User: The target is the NifU-like protein from [Eubacterium] brachy, which may be shown here as a single domain.
Target sequence: MGETINNIKAILDQIRPFLQRDGGDIEFVEYIEDKKTVVVKLQGACSGCPGAQMTLKGVVENVMKEALPEDVQYVEAVAF
Starting binder, the first incumbent: SRELEKKVFRAQIRTFRSMLRSGSPSERREIRRYLDFLREIGEKFKDEDPELTREFYDVLREANQ

Structure prediction before any mutation:
Amino acid sequence: MGETINNIKAILDQIRPFLQRDGGDIEFVEYIEDKKTVVVKLQGACSGCPGAQMTLKGVVENVMKEALPEDVQYVEAVAF
Amino acid sequence: SRELEKKVFRAQIRTFRSMLRSGSPSERREIRRYLDFLREIGEKFKDEDPELTREFYDVLREANQ
């Protein structure tokens, strides 16, 4: 579990610079192991993202699924 | 790890390729910008995974059509 969370954070670290260059950010909130779901907080306008902010969530979700296929199936975004 | 970095890079370029195929001209411009940022990361894998490097440049070429 800790190793999976570390891998999730490493993936977010790798993609964060692309978001920050457009004024956005992404924050790890939690990992729900029994649902294979990563919860993140998306911040800032995604003005450079293809489509809406929901599309950015889809990009993060696809990257997580491809990189950690046995541990992650979904990414959910929250607005705190 | 280097293997996780490569998996993430591969996932990124494949995701952007899929989005290019359905994207508007403005979305394609933004995807091209993201792909340009990926060049620096792709250099890490140039010698160790030539097929991944070729895949990246194929995606970049598609983005500029």
């Amino acid at each position: 579990m800790g190793e999976t969370i570390n891998n999730i954070k490493a993936i977010l670290d790798q993609i964060r610079p692309f978001l920050q260059r457009d004024g956005g950010d992404i924050e790890f909130v939690e990992y729900i192991e029994d649902k294979k779901t990563v919860v993140v907080k998306l911040q800032g306008a995604c003005s450079g993202c293809p489509g809406a902010q929901m599309t950015l969530k889809g990009v993060v979700e696809n990257v997580m699924k491809e990189a950690l296929p046995e541990d992650v199936q979904y990414v959910e975004a929250v607005a705190f | 790890s280097r293997e996780l970095e490569k998996k993430v890079f591969r996932a990124q370029i494949r995701t952007f390729r899929s989005m290019l195929r359905s994207g508007s001209p403005s979305e394609r411009r933004e995807i091209r910008r993201y792909l340009d940022f990926l060049r620096e990361i792709g250099e890490k894998f140039k010698d160790e995974d030539p097929e991944l490097t070729r895949e990246f440049y194929d995606v970049l070429r598609e983005a500029n059509q």
Everything we discuss is computed, not measured: the structures are models, and each outcome rests on a structure predictor's interface score, with no binding assay behind it. The first mutant carries two swaps, Leu4Phe in the binder's first helix and Glu30Phe in its second. How does it fare?

Expert: It comes out ahead in the prediction and becomes the incumbent. Leu4 touches the target's Asn7 and Ile11; Phe4 keeps both and adds the target's Ala10 and Leu68. At position 30, a glutamate sitting near the target's Asp22, like charge facing like, gives way to a phenylalanine resting on the target's Phe18 and Thr55. Both changes plausibly help by putting more nonpolar surface against nonpolar neighbours, but they arrive together, so neither can claim the gain.

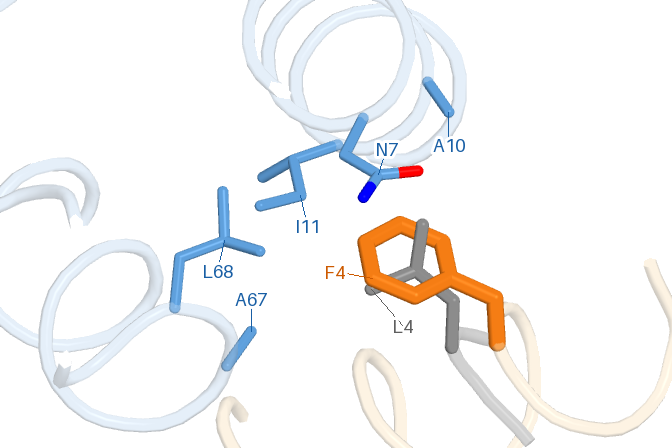
Close-up of Leu4Phe, with the old side chain in gray, the new one in orange, and the target's Asn7, Ala10, Ile11, Ala67 and Leu68 in blue. The close-ups each come from a single predicted structure, whose polar contacts are dashed; a bond that most other predictions lack is treated as absent in the text.

User: Next, Phe4Gln together with Thr15Met, both in the first helix.

Expert: This mutant falls far behind the incumbent, which stays. The model no longer places the binder with any confidence, so there are no new contacts to read. Before the change, Phe4 lies against the target's Asn7, Ala10, Ile11 and Leu68, and Thr15 against its Asn62. A polar glutamine is probably a poor replacement in that largely nonpolar pocket, though the share owed to Met15 is unknown.

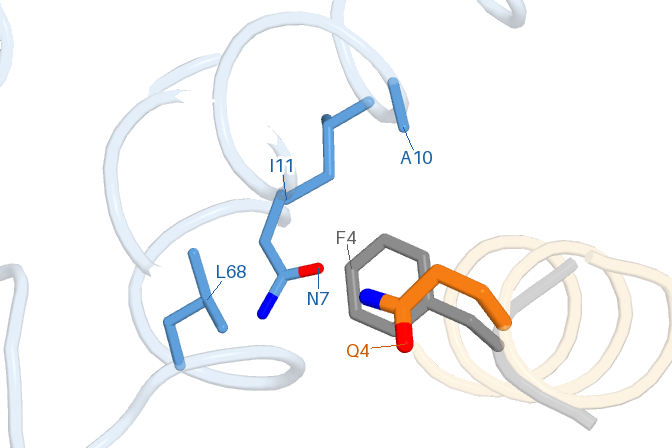
Close-up of Phe4Gln, laid onto the earlier design's pose, with the target's Asn7, Ala10, Ile11 and Leu68.

User: What about a single swap in the second helix, Arg33Ile?

Expert: No real difference: the prediction puts it level with the incumbent, which is kept. Arg33 forms a salt bridge with the target's Asp22. Ile33 gives that up and leans on the target's Phe18 instead. One kind of contact seems to pay for the other, charge pairing traded for nonpolar packing.

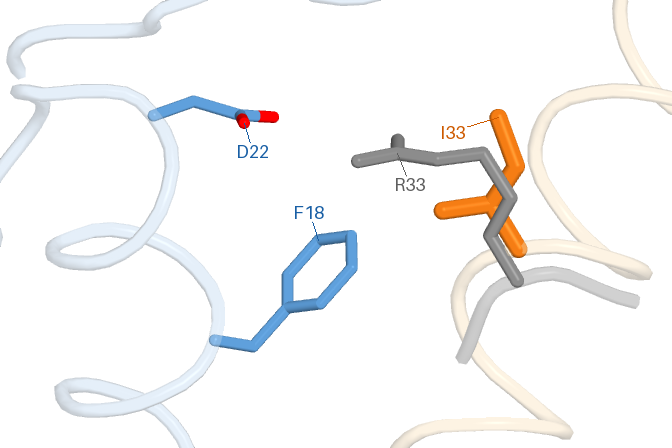
Close-up of Arg33Ile, with the target's Phe18 and Asp22.

User: Ile41Asp, further along the second helix?

Expert: The swap is expected to help, and the mutant becomes the incumbent. Ile41 only grazes the target's Gln14, and Asp41 has no lasting contact at all. Elsewhere the changes are mixed: the binder's Glu5, Glu27 and Phe30 gain packing, while Gln12 loses a hydrogen bond to the target's Gln14 and Glu40 loses a salt bridge with its Arg21. The contacts don't settle the reason; perhaps a charged residue simply suits this exposed spot better than a greasy one.

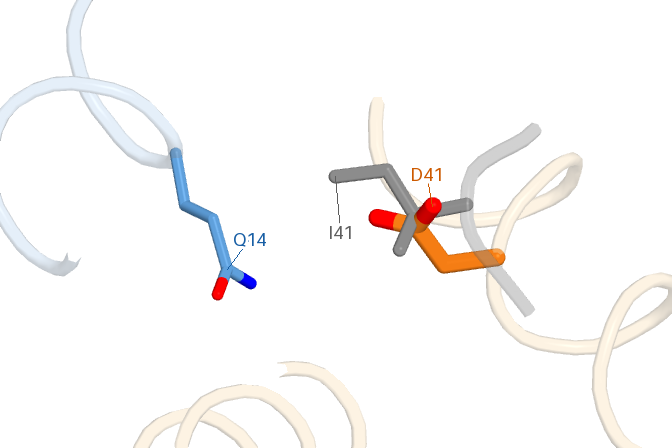
Close-up of Ile41Asp, with the target's Gln14.

User: Now Phe30Thr with Tyr34Met, one helical turn apart.

Expert: Behind the incumbent, so the pair is dropped. Phe30 now covers the target's Phe18, Thr55, Leu56 and Val59, and Thr30 keeps only Thr55. Met34 holds on to Phe18, as Tyr34 does, and picks up Leu56 and Val59. That apparently doesn't make up for losing the large aromatic side chain at position 30, although the two swaps can't be separated.

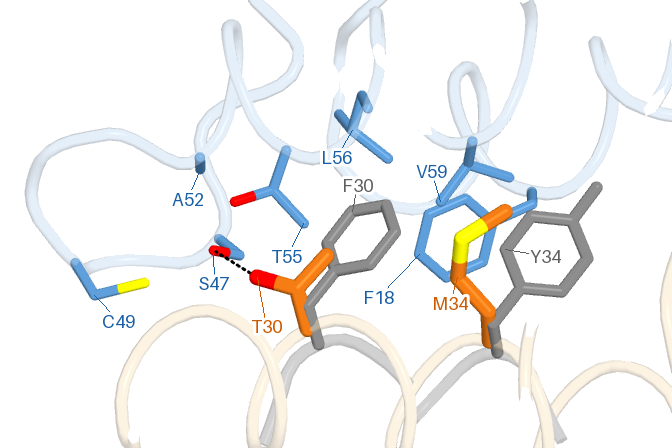
Close-up of Phe30Thr and Tyr34Met, with the target's Phe18, Thr55, Leu56 and Val59 among the residues drawn.

User: Tyr34Phe plus Phe37Leu?

Expert: This mutant also comes out behind in the prediction. Phe34 still rests on the target's Phe18, just as Tyr34 does. Leu37 keeps the target's Phe18 and Arg21 but loses Pro17, and the binder's Glu5 and Phe30 each lose a contact too. A smaller, non-aromatic side chain at 37 may cover this patch less well, but the loss of tyrosine's hydroxyl could also matter. The incumbent stands.

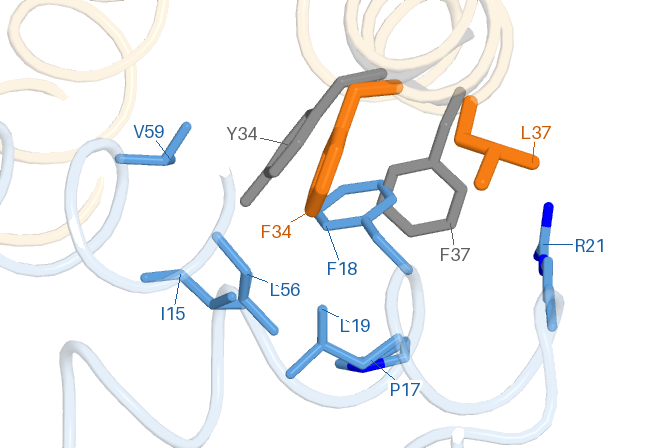
Close-up of Tyr34Phe and Phe37Leu, with the target's Pro17, Phe18 and Arg21 among the residues drawn.

User: Position 37 again, this time Phe37Met, paired with Lys7Leu in the first helix.

Expert: The pair is expected to hurt, and the incumbent stays. Lys7 packs on the target's Ala67 and hydrogen-bonds to its backbone; Leu7 keeps the packing but cannot make the bond. Met37 touches the target's Phe18 and Arg21 but, like leucine before it, not Pro17. Either loss could be responsible, and the prediction doesn't divide the blame.

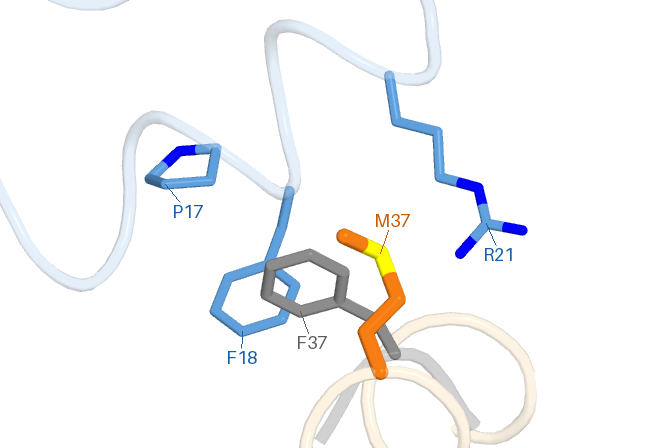
Close-up of Phe37Met, with the target's Pro17, Phe18 and Arg21.

User: And Phe37Gln with Met19Ala?

Expert: Far behind. Met19, in the first helix, packs on the target's Val59, while Ala19 is too short to hold any steady contact. Gln37 gains a hydrogen bond to the target's Arg21 but loses Pro17. The binder's Phe30 also slips off the target's Leu56 and Val59. Losing nonpolar bulk at two places is a likely cause, and one new polar bond doesn't rescue it. The incumbent is unchanged.

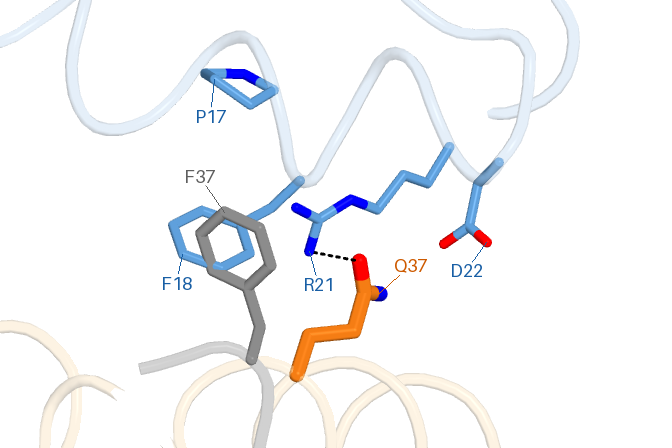
Close-up of Phe37Gln, with the target's Pro17, Phe18, Arg21 and Asp22.

User: Tyr34His, on its own?

Expert: It ranks behind the incumbent. His34 still packs on the target's Phe18 and even adds a hydrogen bond to its Asp22, while the binder's Glu5 loses its packing on the target's Gln14. Those contacts don't clearly explain the drop. One guess is that histidine, a smaller and more polar ring, makes a weaker partner for Phe18 than tyrosine does.

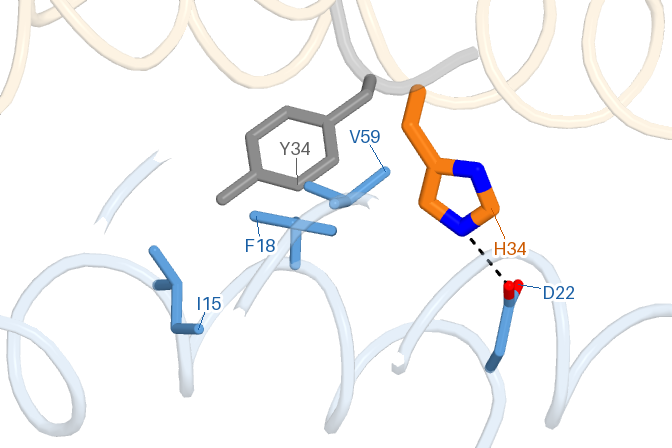
Close-up of Tyr34His, with the target's Ile15, Phe18, Asp22 and Val59.

User: Then Arg14Gly in the first helix and Glu27Asp in the second.

Expert: Roughly level, so the incumbent is kept. Arg14 has only a marginal contact with the target's Glu66, and Gly14 has none. Glu27 packs on the target's Thr55; the shorter Asp27 hydrogen-bonds to it instead. A few contacts made by the binder's Glu5, Thr15 and Phe30 disappear as well. Presumably neither position carries much of the interface, though two opposing effects could also cancel.

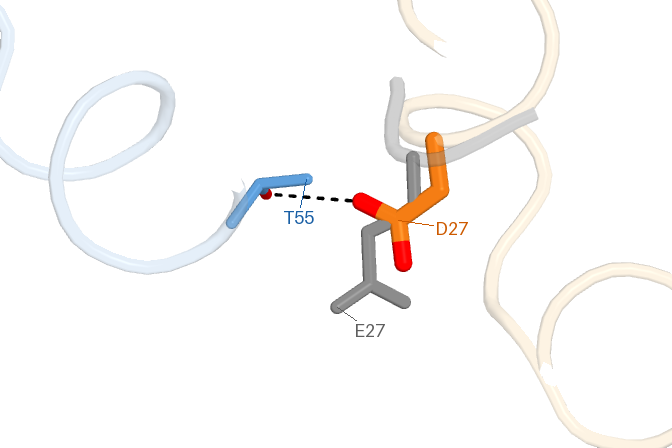
Close-up of Glu27Asp, with the target's Thr55.

User: Phe4Leu with Ala11Gly, both in the first helix?

Expert: The mutant comes out behind. Leu4 returns to touching only the target's Asn7 and Ile11, without Ala10 and Leu68. Ala11 packs on the target's Val63, Glu66 and Ala67, whereas Gly11 is left with faint contact to the first two. Lys7 also loses its hydrogen bond to the backbone of Ala67. Less nonpolar surface at both positions probably contributes, in proportions the pair can't reveal. The incumbent remains.

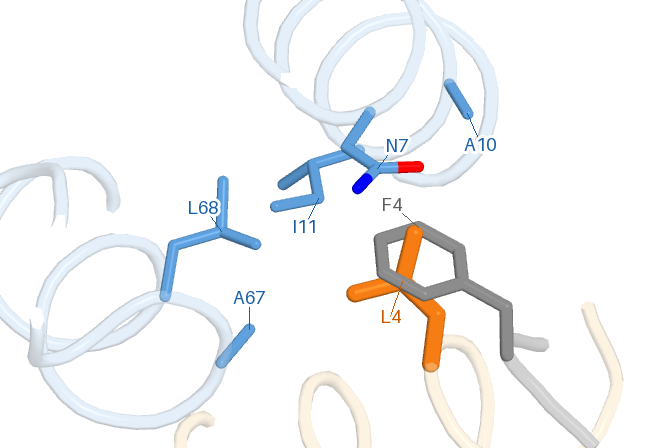
Close-up of Phe4Leu, with the target's Asn7, Ala10, Ile11, Ala67 and Leu68.

User: Lys44Glu, near the far end of the second helix?

Expert: About even with the incumbent, which stays. Neither Lys44 nor Glu44 has a steady contact with the target. The one listed change is elsewhere: the binder's Glu5 loses a hydrogen bond from its backbone to the target's Gln14. Reversing the charge here seems to matter little because the side chain is away from the interface.

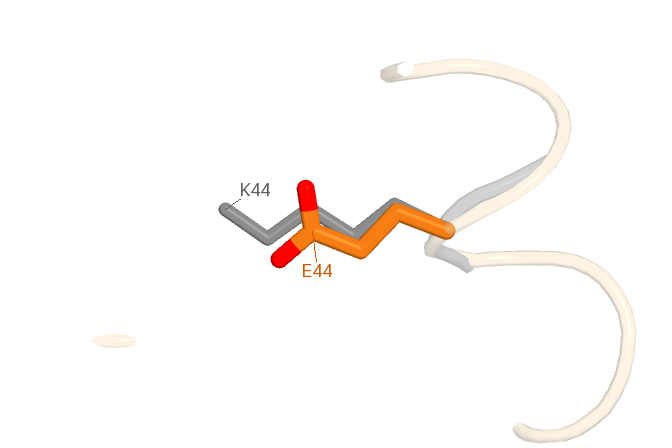
Close-up of Lys44Glu, with no target residue near enough to be drawn.

User: Next, Val8Gln in the first helix with Tyr34Met in the second.

Expert: Far behind, despite some apparent gains. Gln8 stays against the target's Ile11 and Gln14, as Val8 does, and adds a hydrogen bond to Gln14. The binder's Gln12 and Asp41 also bond to Gln14, while Glu5 lets go of it. Met34 keeps Phe18. Placing a polar side chain against Ile11 may cost more than the added bonds return, but Met34 is part of the mutant too. The incumbent holds.

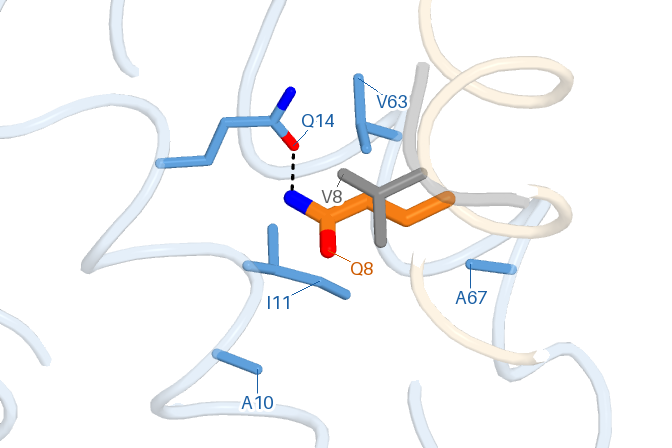
Close-up of Val8Gln, with the target's Ala10, Ile11, Gln14, Val63 and Ala67.

User: Thr15Val and Ser18Arg, together in the first helix?

Expert: These two are expected to help, and the mutant is the new incumbent. Thr15 packs on the target's Asn62 and Val63; Val15 keeps both and adds Glu66. Ser18 has no steady contact, whereas Arg18 forms a salt bridge with Glu66. Opposite charges meeting at 18 and a less polar side chain at 15 both make sense here, but the credit is shared.

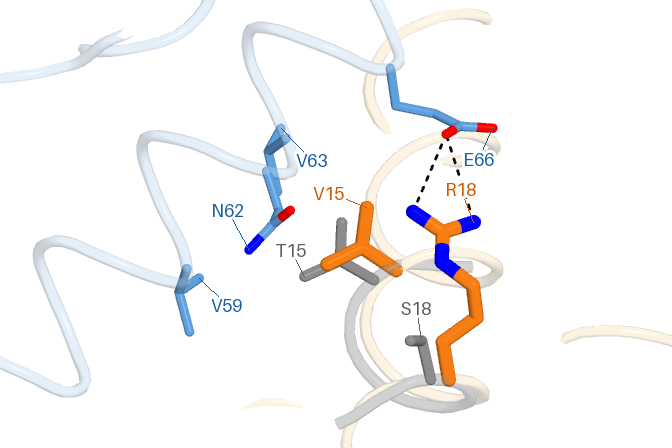
Close-up of Thr15Val and Ser18Arg, with the target's Val59, Asn62, Val63 and Glu66.

User: Back to position 33, now with Arg33Val.

Expert: Level again, and the incumbent is kept. Arg33 packs on the target's Phe18 and pairs with its Asp22; Val33 retains only the packing. As with isoleucine earlier, losing the salt bridge makes little difference to the prediction, perhaps because the nonpolar contact is enough at this position.

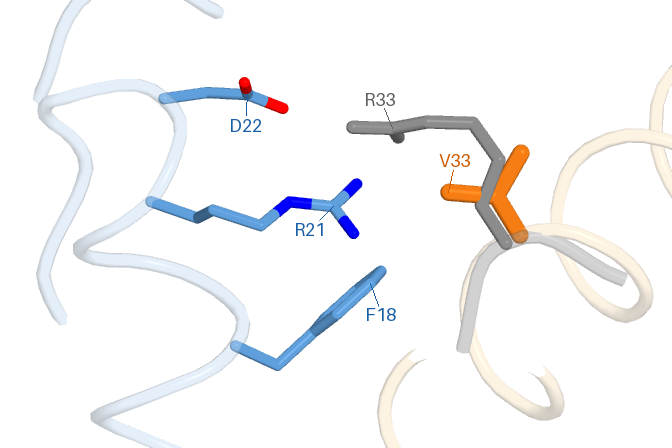
Close-up of Arg33Val, with the target's Phe18, Arg21 and Asp22.

User: Glu5Leu, in the first helix?

Expert: That swap comes out behind in the prediction. Glu5 and Leu5 both pack on the target's Gln14, so the contacts alone don't explain the result. A reasonable inference is that a greasy side chain is a poor match for a polar glutamine. Glu5 stays in the incumbent.

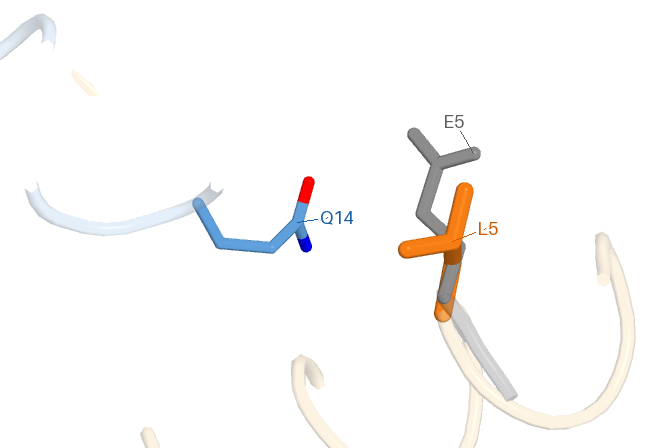
Close-up of Glu5Leu, with the target's Gln14.

User: Would Glu5Met behave differently?

Expert: No, it also falls behind the incumbent. Met5 still packs on the target's Gln14, and the binder's Gln12 and Asp41 gain hydrogen bonds to that residue, while Val8 loses its packing there. The extra bonds don't lift the prediction, and the same mismatch between a nonpolar side chain and a polar neighbour may apply.

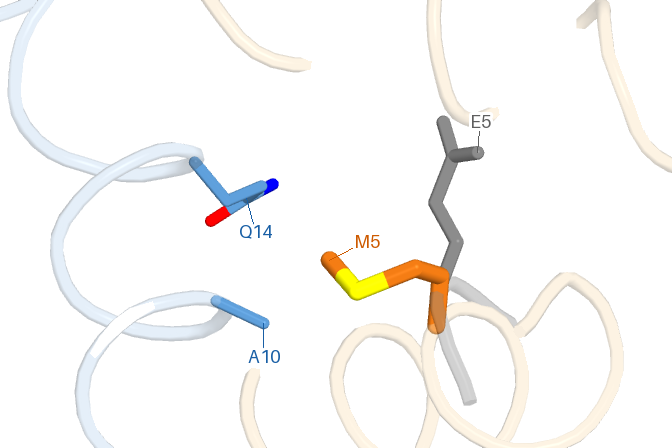
Close-up of Glu5Met, with the target's Ala10 and Gln14.

User: Gly23Ala, in the loop between the two helices?

Expert: Ahead, and it is carried forward as the incumbent. Neither Gly23 nor Ala23 has a steady contact with the target, and the only listed change is that the binder's Glu27 loses its packing on the target's Thr55. The contacts therefore don't account for the gain. Alanine is less flexible than glycine, so a steadier loop is one possibility.

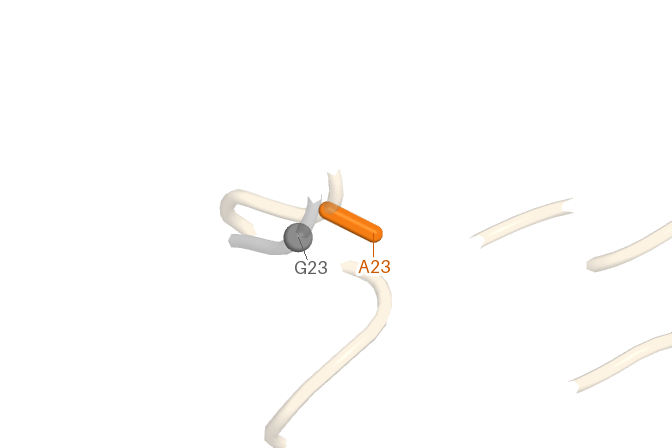
Close-up of Gly23Ala, with no target residue near enough to be drawn.

User: Glu5Lys with Asp47Arg, the latter near the end of the second helix?

Expert: Nothing separates this mutant from the incumbent, which stays. Lys5 packs on the target's Gln14 just as Glu5 does, and position 47 has no steady contact before or after. Gln14 carries no charge, which may be why either sign is tolerated beside it.

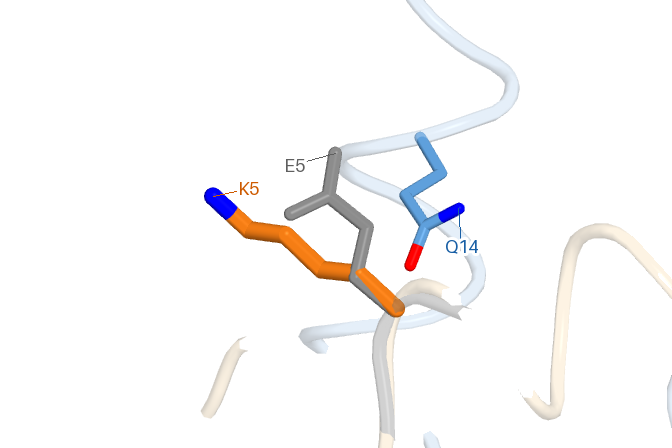
Close-up of Glu5Lys, with the target's Gln14.

User: Which design stands at the end, and what does this target want from a binder?

Expert: The final incumbent carries Leu4Phe, Glu30Phe, Ile41Asp, Thr15Val, Ser18Arg and Gly23Ala, and it is predicted to be far ahead of the starting design.
Final binder sequence: SREFEKKVFRAQIRVFRRMLRSASPSERRFIRRYLDFLREDGEKFKDEDPELTREFYDVLREANQ

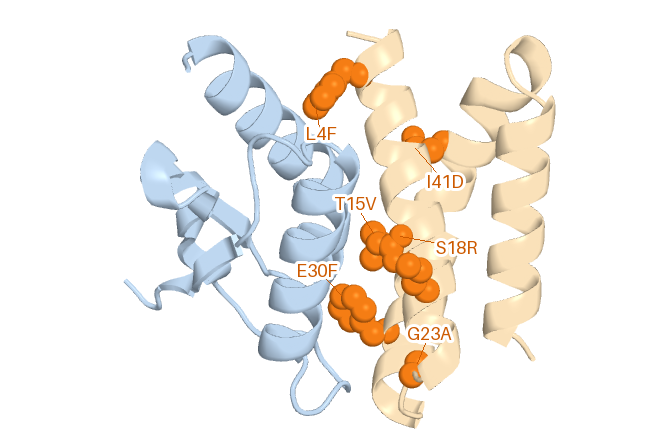
The whole final complex, target in pale blue and binder in pale orange, with the side chains that differ from the start as orange spheres.

The predictions favor a nonpolar core with charge at its edges. In the first helix, they favor Phe4 against the target's Asn7, Ala10, Ile11 and Leu68; leucine and glutamine both appear in losing pairs. Val8, Ala11 and Met19 also look worth keeping, and so does Lys7 for its bond to the backbone of Ala67, but each was changed only alongside another residue.

In the second helix, keep aromatic side chains at 30, 34 and 37, around the target's Phe18. Tyr34 has the clearest support, since histidine alone falls behind. At 37, leucine, methionine and glutamine all lose, though always in company, and the case for Phe30 likewise rests on pairs.

Charge should answer charge: Arg18 faces the target's Glu66, though its gain is shared with Val15. Arg33 pairs with Asp22 but looks optional, as isoleucine and valine do equally well. At 5, beside Gln14, glutamate is a sound choice and lysine seems tolerated, while leucine and methionine are best avoided.

Away from the contacts, Asp41 and Ala23 are favored for reasons the contacts don't show. Above all, avoid trading nonpolar bulk in the core for an extra hydrogen bond: the mutants that do so here come out behind.